# A 94-residue minibinder on an Asgard TrmB-type regulator domain

The target is the N-terminal domain of a TrmB-type transcription regulator from the Asgard group. The surface the binder covers has two parts. One is a patch of strands and loops with exposed arginine, glutamate, proline and valine side chains. The other is a long helix near the end of the chain, which offers lysine, glutamine and asparagine alongside small and greasy residues. Nothing here has been measured in a lab: the structures are computed models, and each effect is called from how a structure prediction model scored the interface.

Target sequence: MSKKSKIIFEAEKIKSEMTLEEIVAVIATGDRNSPEYGLTLMILKSLVTGNRSISKNEMYDMFMRNREHISKASFYRILNRLIDRGMVVFDEERQIYAPSVIFSNSLQKLAIAWESLALWL

Starting binder sequence: SLVDKFLRKYGSDNATAKELIETQDDMFQKLFLLTREHIEDKEVIRKLLEFVKKLIKNAKKALKETKDFEDRVDLIFNLRKSKGYKELFEKILQ

The two are predicted to dock like this:
């Protein structure tokens, strides 16, 4: 974890009907033009669309299909950033990568905390 | 089954505020995955509905007894999230 992306919040850009592309641009990478945007989007699409789980081997195959565009170290750095951010989890019982709700739950707790404090300000 | 294991681990009728707060992140992650995997299995969804009804009851009781700000934030989150799942499951079962 040598590098972290920033989340830049502009309240007017947060909508209930955002696409995954818009969500990734705003909260995962901060920049649609970055090389990491496309790979972040690809990983998240594989986990959130369809009814499919991603095994360790399937994740490695995803890296291999893209190895001309990214090093192994960089691919897994992006994956680990998503895990650290709480958007991806490795589920030990199922032995798969899956979407994580930790990021969403943390944002919800932050919203509740701010709302509660603002009532007392 | 994973559903039965989940219900045994998190399905206490009388969970305390401390128990709810300490387990909710893992519990909601697992509930999310079970819901996703069993969305078309109404028997499983009915079991999960009964589970979240108990969770709502426990969270409401715990919130009435809790004064600490950070604990109240966690319990409000728990209650709101559990109510959301209840509505989802009820819609699925229509």
């Amino acid at each position: 974890m040598s590098k972290k992306s920033k989340i830049i919040f502009e309240a007017e850009k947060i909508k209930s009907e955002m696409t995954l592309e818009e969500i990734v641009a705003v909260i995962a990478t901060g920049d649609r033009n970055s090389p990491e945007y496309g790979l972040t989007l690809m990983i998240l699409k594989s986990l959130v669309t369809g009814n499919r789980s991603i095994s360790k081997n399937e994740m490695y195959d995803m890296f291999m299909r893209n190895r001309e565009h990214i090093s192994k170290a960089s691919f897994y750095r992006i994956l680990n950033r998503l895990i650290d951010r709480g958007m991806v989890v490795f589920d030990e019982e199922r032995q798969i990568y899956a979407p994580s709700v930790i990021f969403s739950n943390s944002l919800q707790k932050l919203a509740i905390a701010w709302e509660s404090l603002a009532l007392w300000l | 089954s994973l559903v039965d294991k989940f219900l045994r681990k998190y399905g206490s009728d009388n969970a305390t505020a401390k128990e709810l707060i300490e387990t909710q992140d893992d519990m909601f992650q697992k509930l999310f995955l079970l819901t996703r995997e069993h969305i078309e299995d109404k028997e499983v969804i009915r079991k999960l509905l009964e589970f979240v009804k108990k969770l709502i009851k426990n969270a409401k009781k715990a919130l009435k007894e809790t004064k600490d700000f950070e604990d109240r934030v966690d319990l409000i989150f728990n209650l709101r999230k559990s109510k959301g799942y209840k509505e989802l499951f009820e819609k699925i079962l229509q």

Two binder helices do most of the work at the start. On helix 2, Q29 hydrogen-bonds to target S100 and to the backbone of P99 and V101, F32 packs against P99 and V101, and E37 pairs with R94. On helix 4, F69, V73, I76 and F77 line up along the target's long helix, while D74 and R80 form salt bridges with K109 and E115. From helix 1, K5 reaches E93.

## Round 1: K5R and F77Y

The incumbent is the starting design, and the substitutions are K5R on helix 1 and F77Y on helix 4. Together they are predicted to bind far worse, so the incumbent stays. K5 forms a salt bridge with target E93, and F77 packs on N105, Q108 and K109. The model does not place either new side chain reliably, so there are no new contacts to compare. Arginine keeps the positive charge, whereas tyrosine adds a polar hydroxyl to a packed ring, which may be the harder change to absorb. The pair cannot settle that.

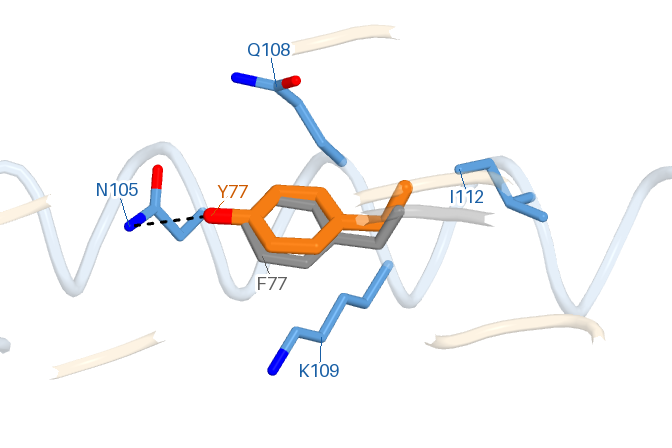
Close-up of F77Y, with the old side chain in gray, the new one in orange and target residues N105, Q108, K109 and I112 in blue. Each close-up shows one of several predicted models, with close polar atoms joined by dashes; the text counts only contacts that most of the models share.

## Round 2: Q24E and Q29R

Both substitutions fall on helix 2: Q24E and Q29R. The double change is computed to be unfavorable, and neither is kept. Q24 only grazes target K109. Q29 is much busier, with hydrogen bonds to S100 and to the backbone of P99 and V101, plus packing on S100 and V101. Neither replacement has a dependable modelled position. A likely reason for the loss is that arginine, longer and charged, does not stand in for a glutamine that both packs and hydrogen-bonds.

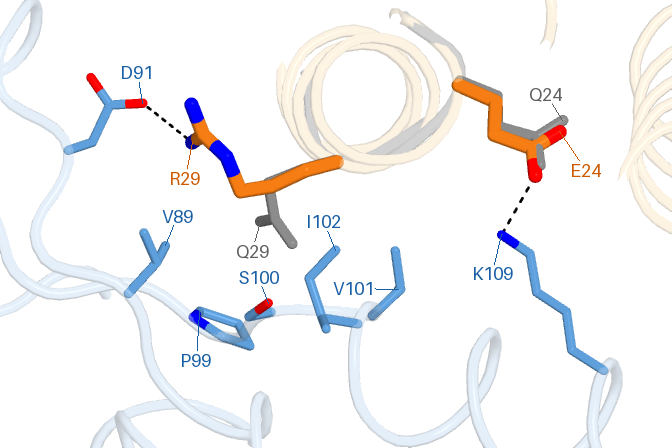
Close-up of Q29R and Q24E near target residues V89, D91, P99, S100, V101, I102 and K109.

## Round 3: Q24M and F77Y

Here Q24M on helix 2 joins F77Y on helix 4. The combination is expected to hurt badly, and the incumbent is unchanged. Q24 has little contact to lose, just a light touch on target K109, while F77 has its packing on N105, Q108 and K109. The new side chains are again not positioned with confidence. The added hydroxyl on F77 is a plausible cause, but methionine changes at the same time.

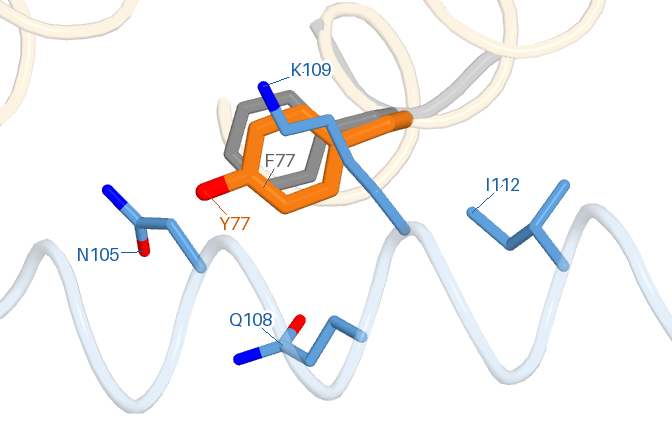
Close-up of F77Y beside target residues N105, Q108, K109 and I112.

## Round 4: K5N and V73L

The next pair is K5N on helix 1 and V73L on helix 4. It is predicted to bind worse, and the incumbent holds. This time the contacts can be read. N5 has no lasting contact with the target, so the salt bridge to E93 is gone, as expected when a charged side chain becomes neutral. L73 still packs on I112 and A113 but no longer on K109. Elsewhere, L2 and E37 lose their packing on R94, and D25 loses its packing on I102. The two substitutions cannot be separated.

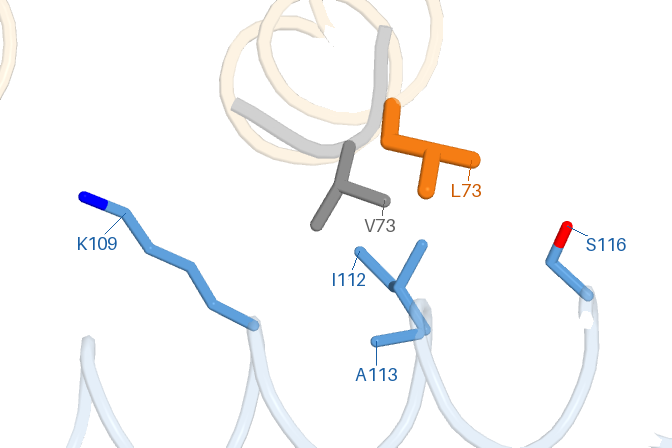
Close-up of V73L near target residues K109, I112, A113 and S116.

## Round 5: L34V and V73T

L34V on helix 2 is combined with V73T on helix 4. The result is computed to be unfavorable, and both are dropped. L34 only brushes target R94, and the shorter V34 makes no stable contact at all. T73 keeps I112 and A113 but loses K109. Threonine also places a hydroxyl against largely nonpolar neighbors, which may cost something. R36 gains packing on N51, yet L2 and E37 lose theirs on R94, and D25 loses its packing on I102.

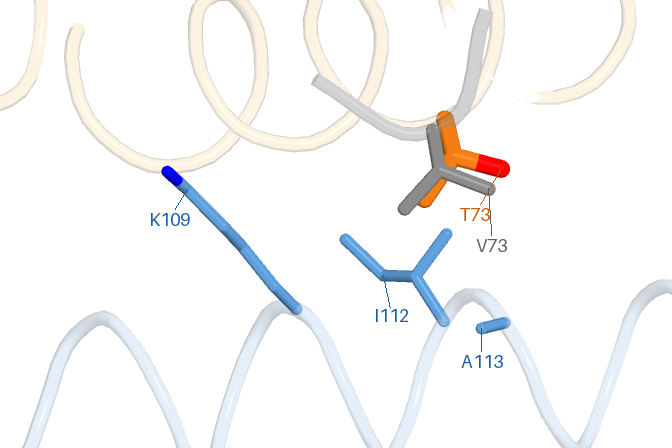
Close-up of V73T beside target residues K109, I112 and A113.

## Round 6: R36F and K53E

R36F on helix 2 comes with K53E on helix 3. This pair is predicted to bind better, and both substitutions carry forward into a new incumbent. R36 hydrogen-bonds to the backbone of target L47 and R52 and packs on P99. F36 gives all that up and packs on N51 and R52 instead. A broad aromatic ring may suit this loop better than a charged chain does. Position 53 touches nothing on the target before or after. D25 gains a hydrogen bond to N105 and Q29 gains packing on V89, while K81 loses its hydrogen bond to N105. Phenylalanine is the natural suspect for the gain, but it was not tested alone.

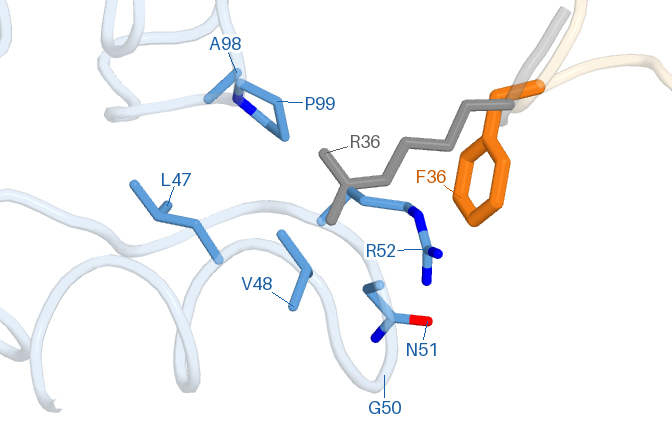
Close-up of R36F near target residues L47, V48, G50, N51, R52, A98 and P99.

## Round 7: F32E and F77Y

On the new incumbent, F32E on helix 2 is paired with F77Y on helix 4. The two are expected to hurt severely, and neither stays. F32 packs on target P99 and V101, and F77 on N105, Q108 and K109. Neither replacement settles into a trustworthy position in the model. Glutamate brings a negative charge to a site where a nonpolar ring meets proline and valine, a poor match on polarity alone. F77Y may add to the damage.

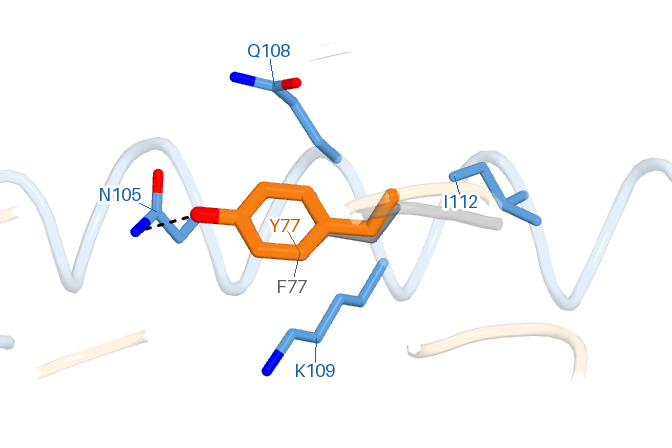
Close-up of F77Y beside target residues N105, Q108, K109 and I112.

## Round 8: L2M, D25K and F69W

Three substitutions arrive together: L2M on helix 1, D25K on helix 2 and F69W on helix 4. The set is computed to be strongly unfavorable, and the incumbent remains. L2 packs on target R94, and F69 on A113 and S116. D25 packs on I102, hydrogen-bonds to N105 and forms a salt bridge with K109. The model gives no reliable placement for any of the three new residues. D25K reverses a charge facing a lysine, so repulsion is a reasonable inference, though the larger tryptophan could contribute too.

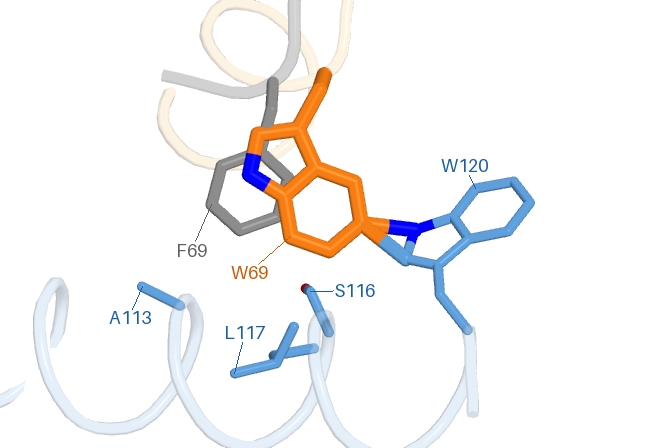
Close-up of F69W near target residues A113, S116, L117 and W120.

## Round 9: K5M, L33I and K81G

This triple combines K5M on helix 1, L33I on helix 2 and K81G on helix 4. It is predicted to bind far worse and is discarded. K5 pairs with target E93, L33 packs on D91 and R94, and K81 lightly touches N105 and Q108. None of the new side chains can be located confidently. Methionine has no charge to offer E93, and glycine has no side chain to reach with. Isoleucine is the mildest of the three changes, but its share remains unknown.

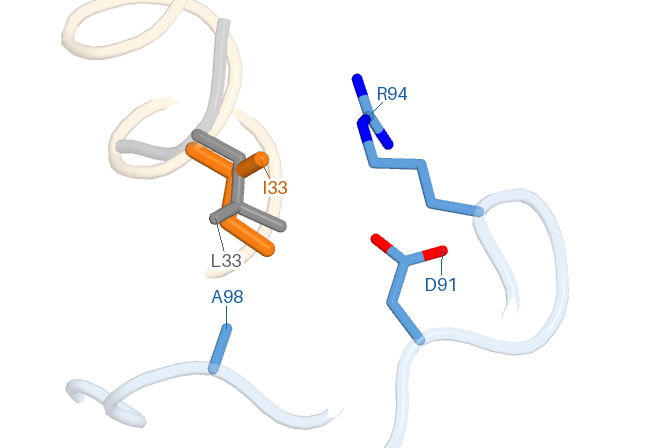
Close-up of L33I beside target residues D91, R94 and A98.

## Round 10: Q29L and F36L

Two helix 2 positions change, with Q29L and F36L. Both are set aside, because the pair is expected to hurt a great deal. Q29 packs on target V89, S100 and V101 while hydrogen-bonding to S100 and to the backbone of P99 and V101. F36 packs on N51 and R52. The new leucines have no dependable position. Leucine cannot make the side-chain hydrogen bonds of Q29, and at position 36 it replaces an aromatic ring with something smaller.

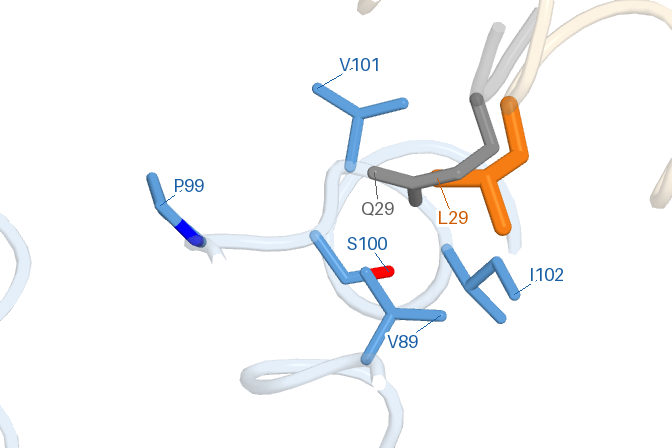
Close-up of Q29L near target residues V89, P99, S100, V101 and I102.

## Round 11: D4E, T23N and L33R

D4E on helix 1 is combined with T23N and L33R on helix 2. The trio is computed to be favorable, and all three substitutions join the incumbent. Positions 4 and 23 make no lasting target contact before or after. L33 packs on D91 and R94. R33 still packs on R94 and now hydrogen-bonds to the backbone of N51 and R52. It also sits close to the like charge of R94, a likely cost that the new hydrogen bonds may outweigh.

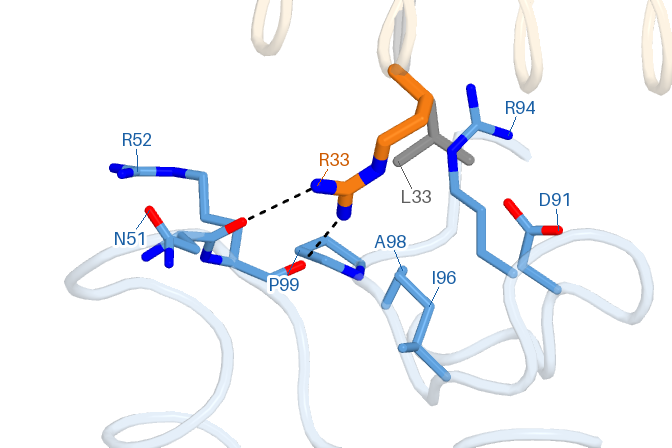
Close-up of L33R beside target residues N51, R52, D91, R94, I96, A98 and P99.

## Round 12: R33N, V73M and I76M

R33N on helix 2 is tried with V73M and I76M on helix 4. These are predicted to bind far worse, and the incumbent keeps its arginine, valine and isoleucine. R33 hydrogen-bonds to the backbone of target N51 and R52, V73 packs on K109, I112 and A113, and I76 packs on I112. The replacements are not modelled with any certainty. Asparagine is much shorter than arginine and may not reach the same loop, but two other contact positions change with it.

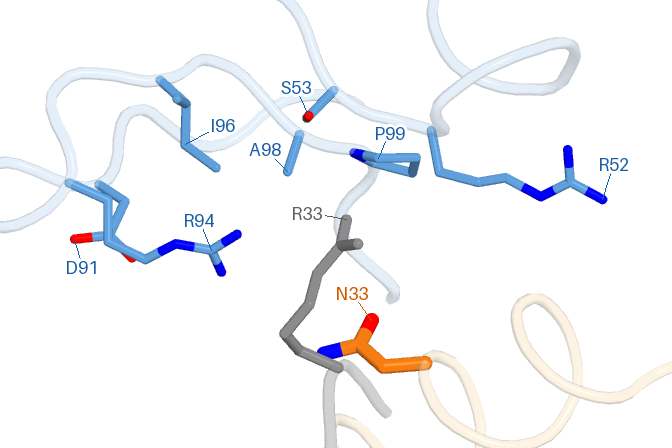
Close-up of R33N near target residues R52, S53, D91, R94, I96, A98 and P99.

## Round 13: Q29M and E37A

Q29M and E37A both lie on helix 2. Their joint effect is computed to be heavily unfavorable, so neither is retained. Q29 has its hydrogen bonds to target S100 and the backbone of P99 and V101, and E37 packs on R94 and forms a salt bridge with it. Neither new side chain has a clear position. Both substitutions remove polar function from places that use it: methionine lacks the amide, and alanine lacks the charge that answers R94.

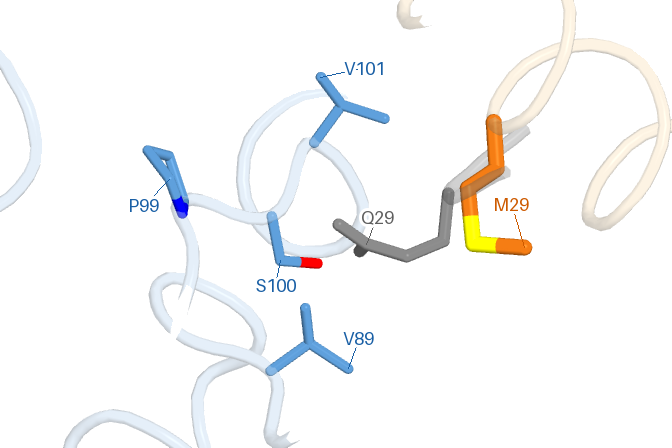
Close-up of Q29M beside target residues V89, P99, S100 and V101.

## Round 14: R33L and I76K

R33L on helix 2 restores the original leucine, while I76K alters helix 4. The pair is expected to hurt, and the incumbent stands. L33 packs on target D91 and R94 but gives up the hydrogen bonds to the backbone of N51 and R52. K76 still packs on I112 and gains a hydrogen bond to S116. D25 loses its hydrogen bond to N105. The loss of R33's polar contacts is a sensible explanation, although a charge at position 76 may also be unwelcome.

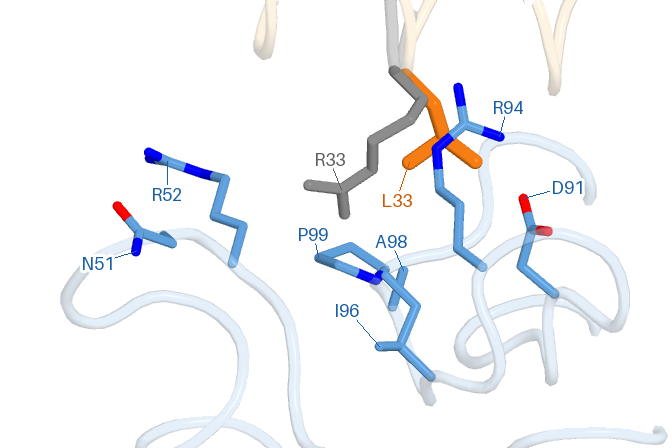
Close-up of R33L near target residues N51, R52, D91, R94, I96, A98 and P99.

## Round 15: R33Y and F69L

R33Y on helix 2 is paired with F69L on helix 4. Together they are predicted to bind far worse, and both are rejected. Y33 packs on target R94 and A98 but has none of R33's hydrogen bonds to the loop backbone. F69 packs on A113, S116 and L117, whereas the smaller L69 makes only slight contact with S116. E37 also loses its packing on R94. Both positions give up contacts, so the blame may be shared.

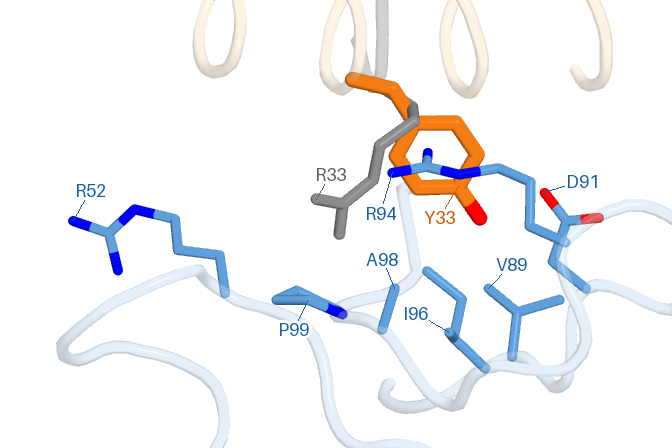
Close-up of R33Y beside target residues R52, V89, D91, R94, I96, A98 and P99.

## Round 16: L48F and N78I

L48F on helix 3 is tried with N78I on helix 4. The pair is computed to be favorable, and both substitutions enter the incumbent. Neither position has a steady target contact before or after. Elsewhere, Q24 gains a hydrogen bond to target K109 and F32 gains packing on P99, while D25 loses its hydrogen bond to N105. These small shifts do not clearly explain the gain. Both new residues are more nonpolar or larger, so an effect within the binder itself is possible but unproven.

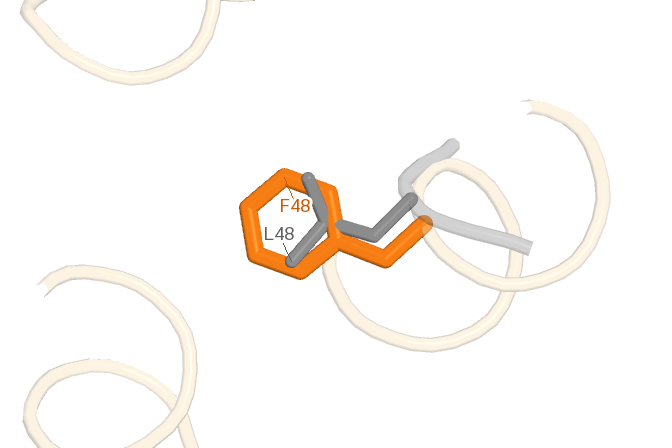
Close-up of L48F, with no target residue near enough to be drawn.

## The final design

The best design overall is the incumbent after round 16. It carries D4E, T23N, L33R, R36F, L48F, K53E and N78I, and is predicted to bind far better than the start.

Final binder sequence: SLVEKFLRKYGSDNATAKELIENQDDMFQKLFRLTFEHIEDKEVIRKFLEFVEKLIKNAKKALKETKDFEDRVDLIFILRKSKGYKELFEKILQ

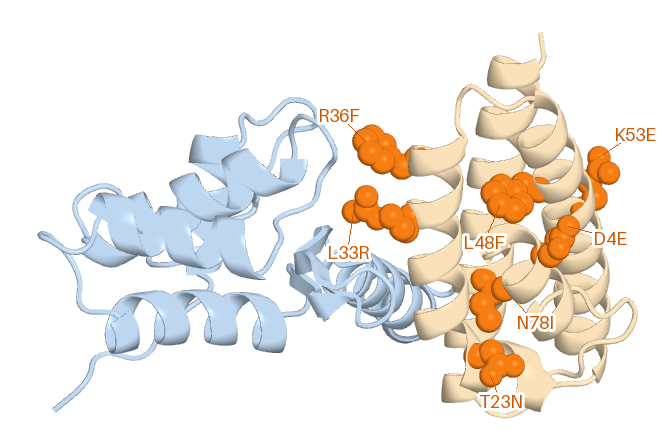
The whole final complex, with the target in pale blue, the binder in pale orange and the side chains that differ from the start as orange spheres.

## What this target wants from a binder

The predictions favor a binder that meets the strand-and-loop patch with mixed chemistry. Position 29 wants glutamine, which packs and hydrogen-bonds around P99, S100 and V101; arginine, leucine and methionine all appear in losing pairs. Position 33 favors arginine, which reaches the backbone of N51 and R52 despite the nearby R94. Asparagine, leucine and tyrosine there each come with a loss. Position 36 favors phenylalanine against N51 and R52, and position 32 appears to need a nonpolar ring against P99 and V101.

Charge should be matched to the target: a positive residue at 5 for E93, and negative ones at 37 for R94 and at 25 and 74 for the K109 region. Positions 74 and 80 were never varied, so their salt bridges are only observed, not tested.

Along the long target helix, the predictions favor keeping phenylalanine at 69 and 77, valine at 73 and isoleucine at 76. Things to avoid are a hydroxyl on F77, which appears in three heavy losses, a smaller or bulkier residue at 69, and leucine, threonine or methionine at 73. Almost all of these lessons come from substitutions made together, so they are best treated as strong hints and tested one at a time.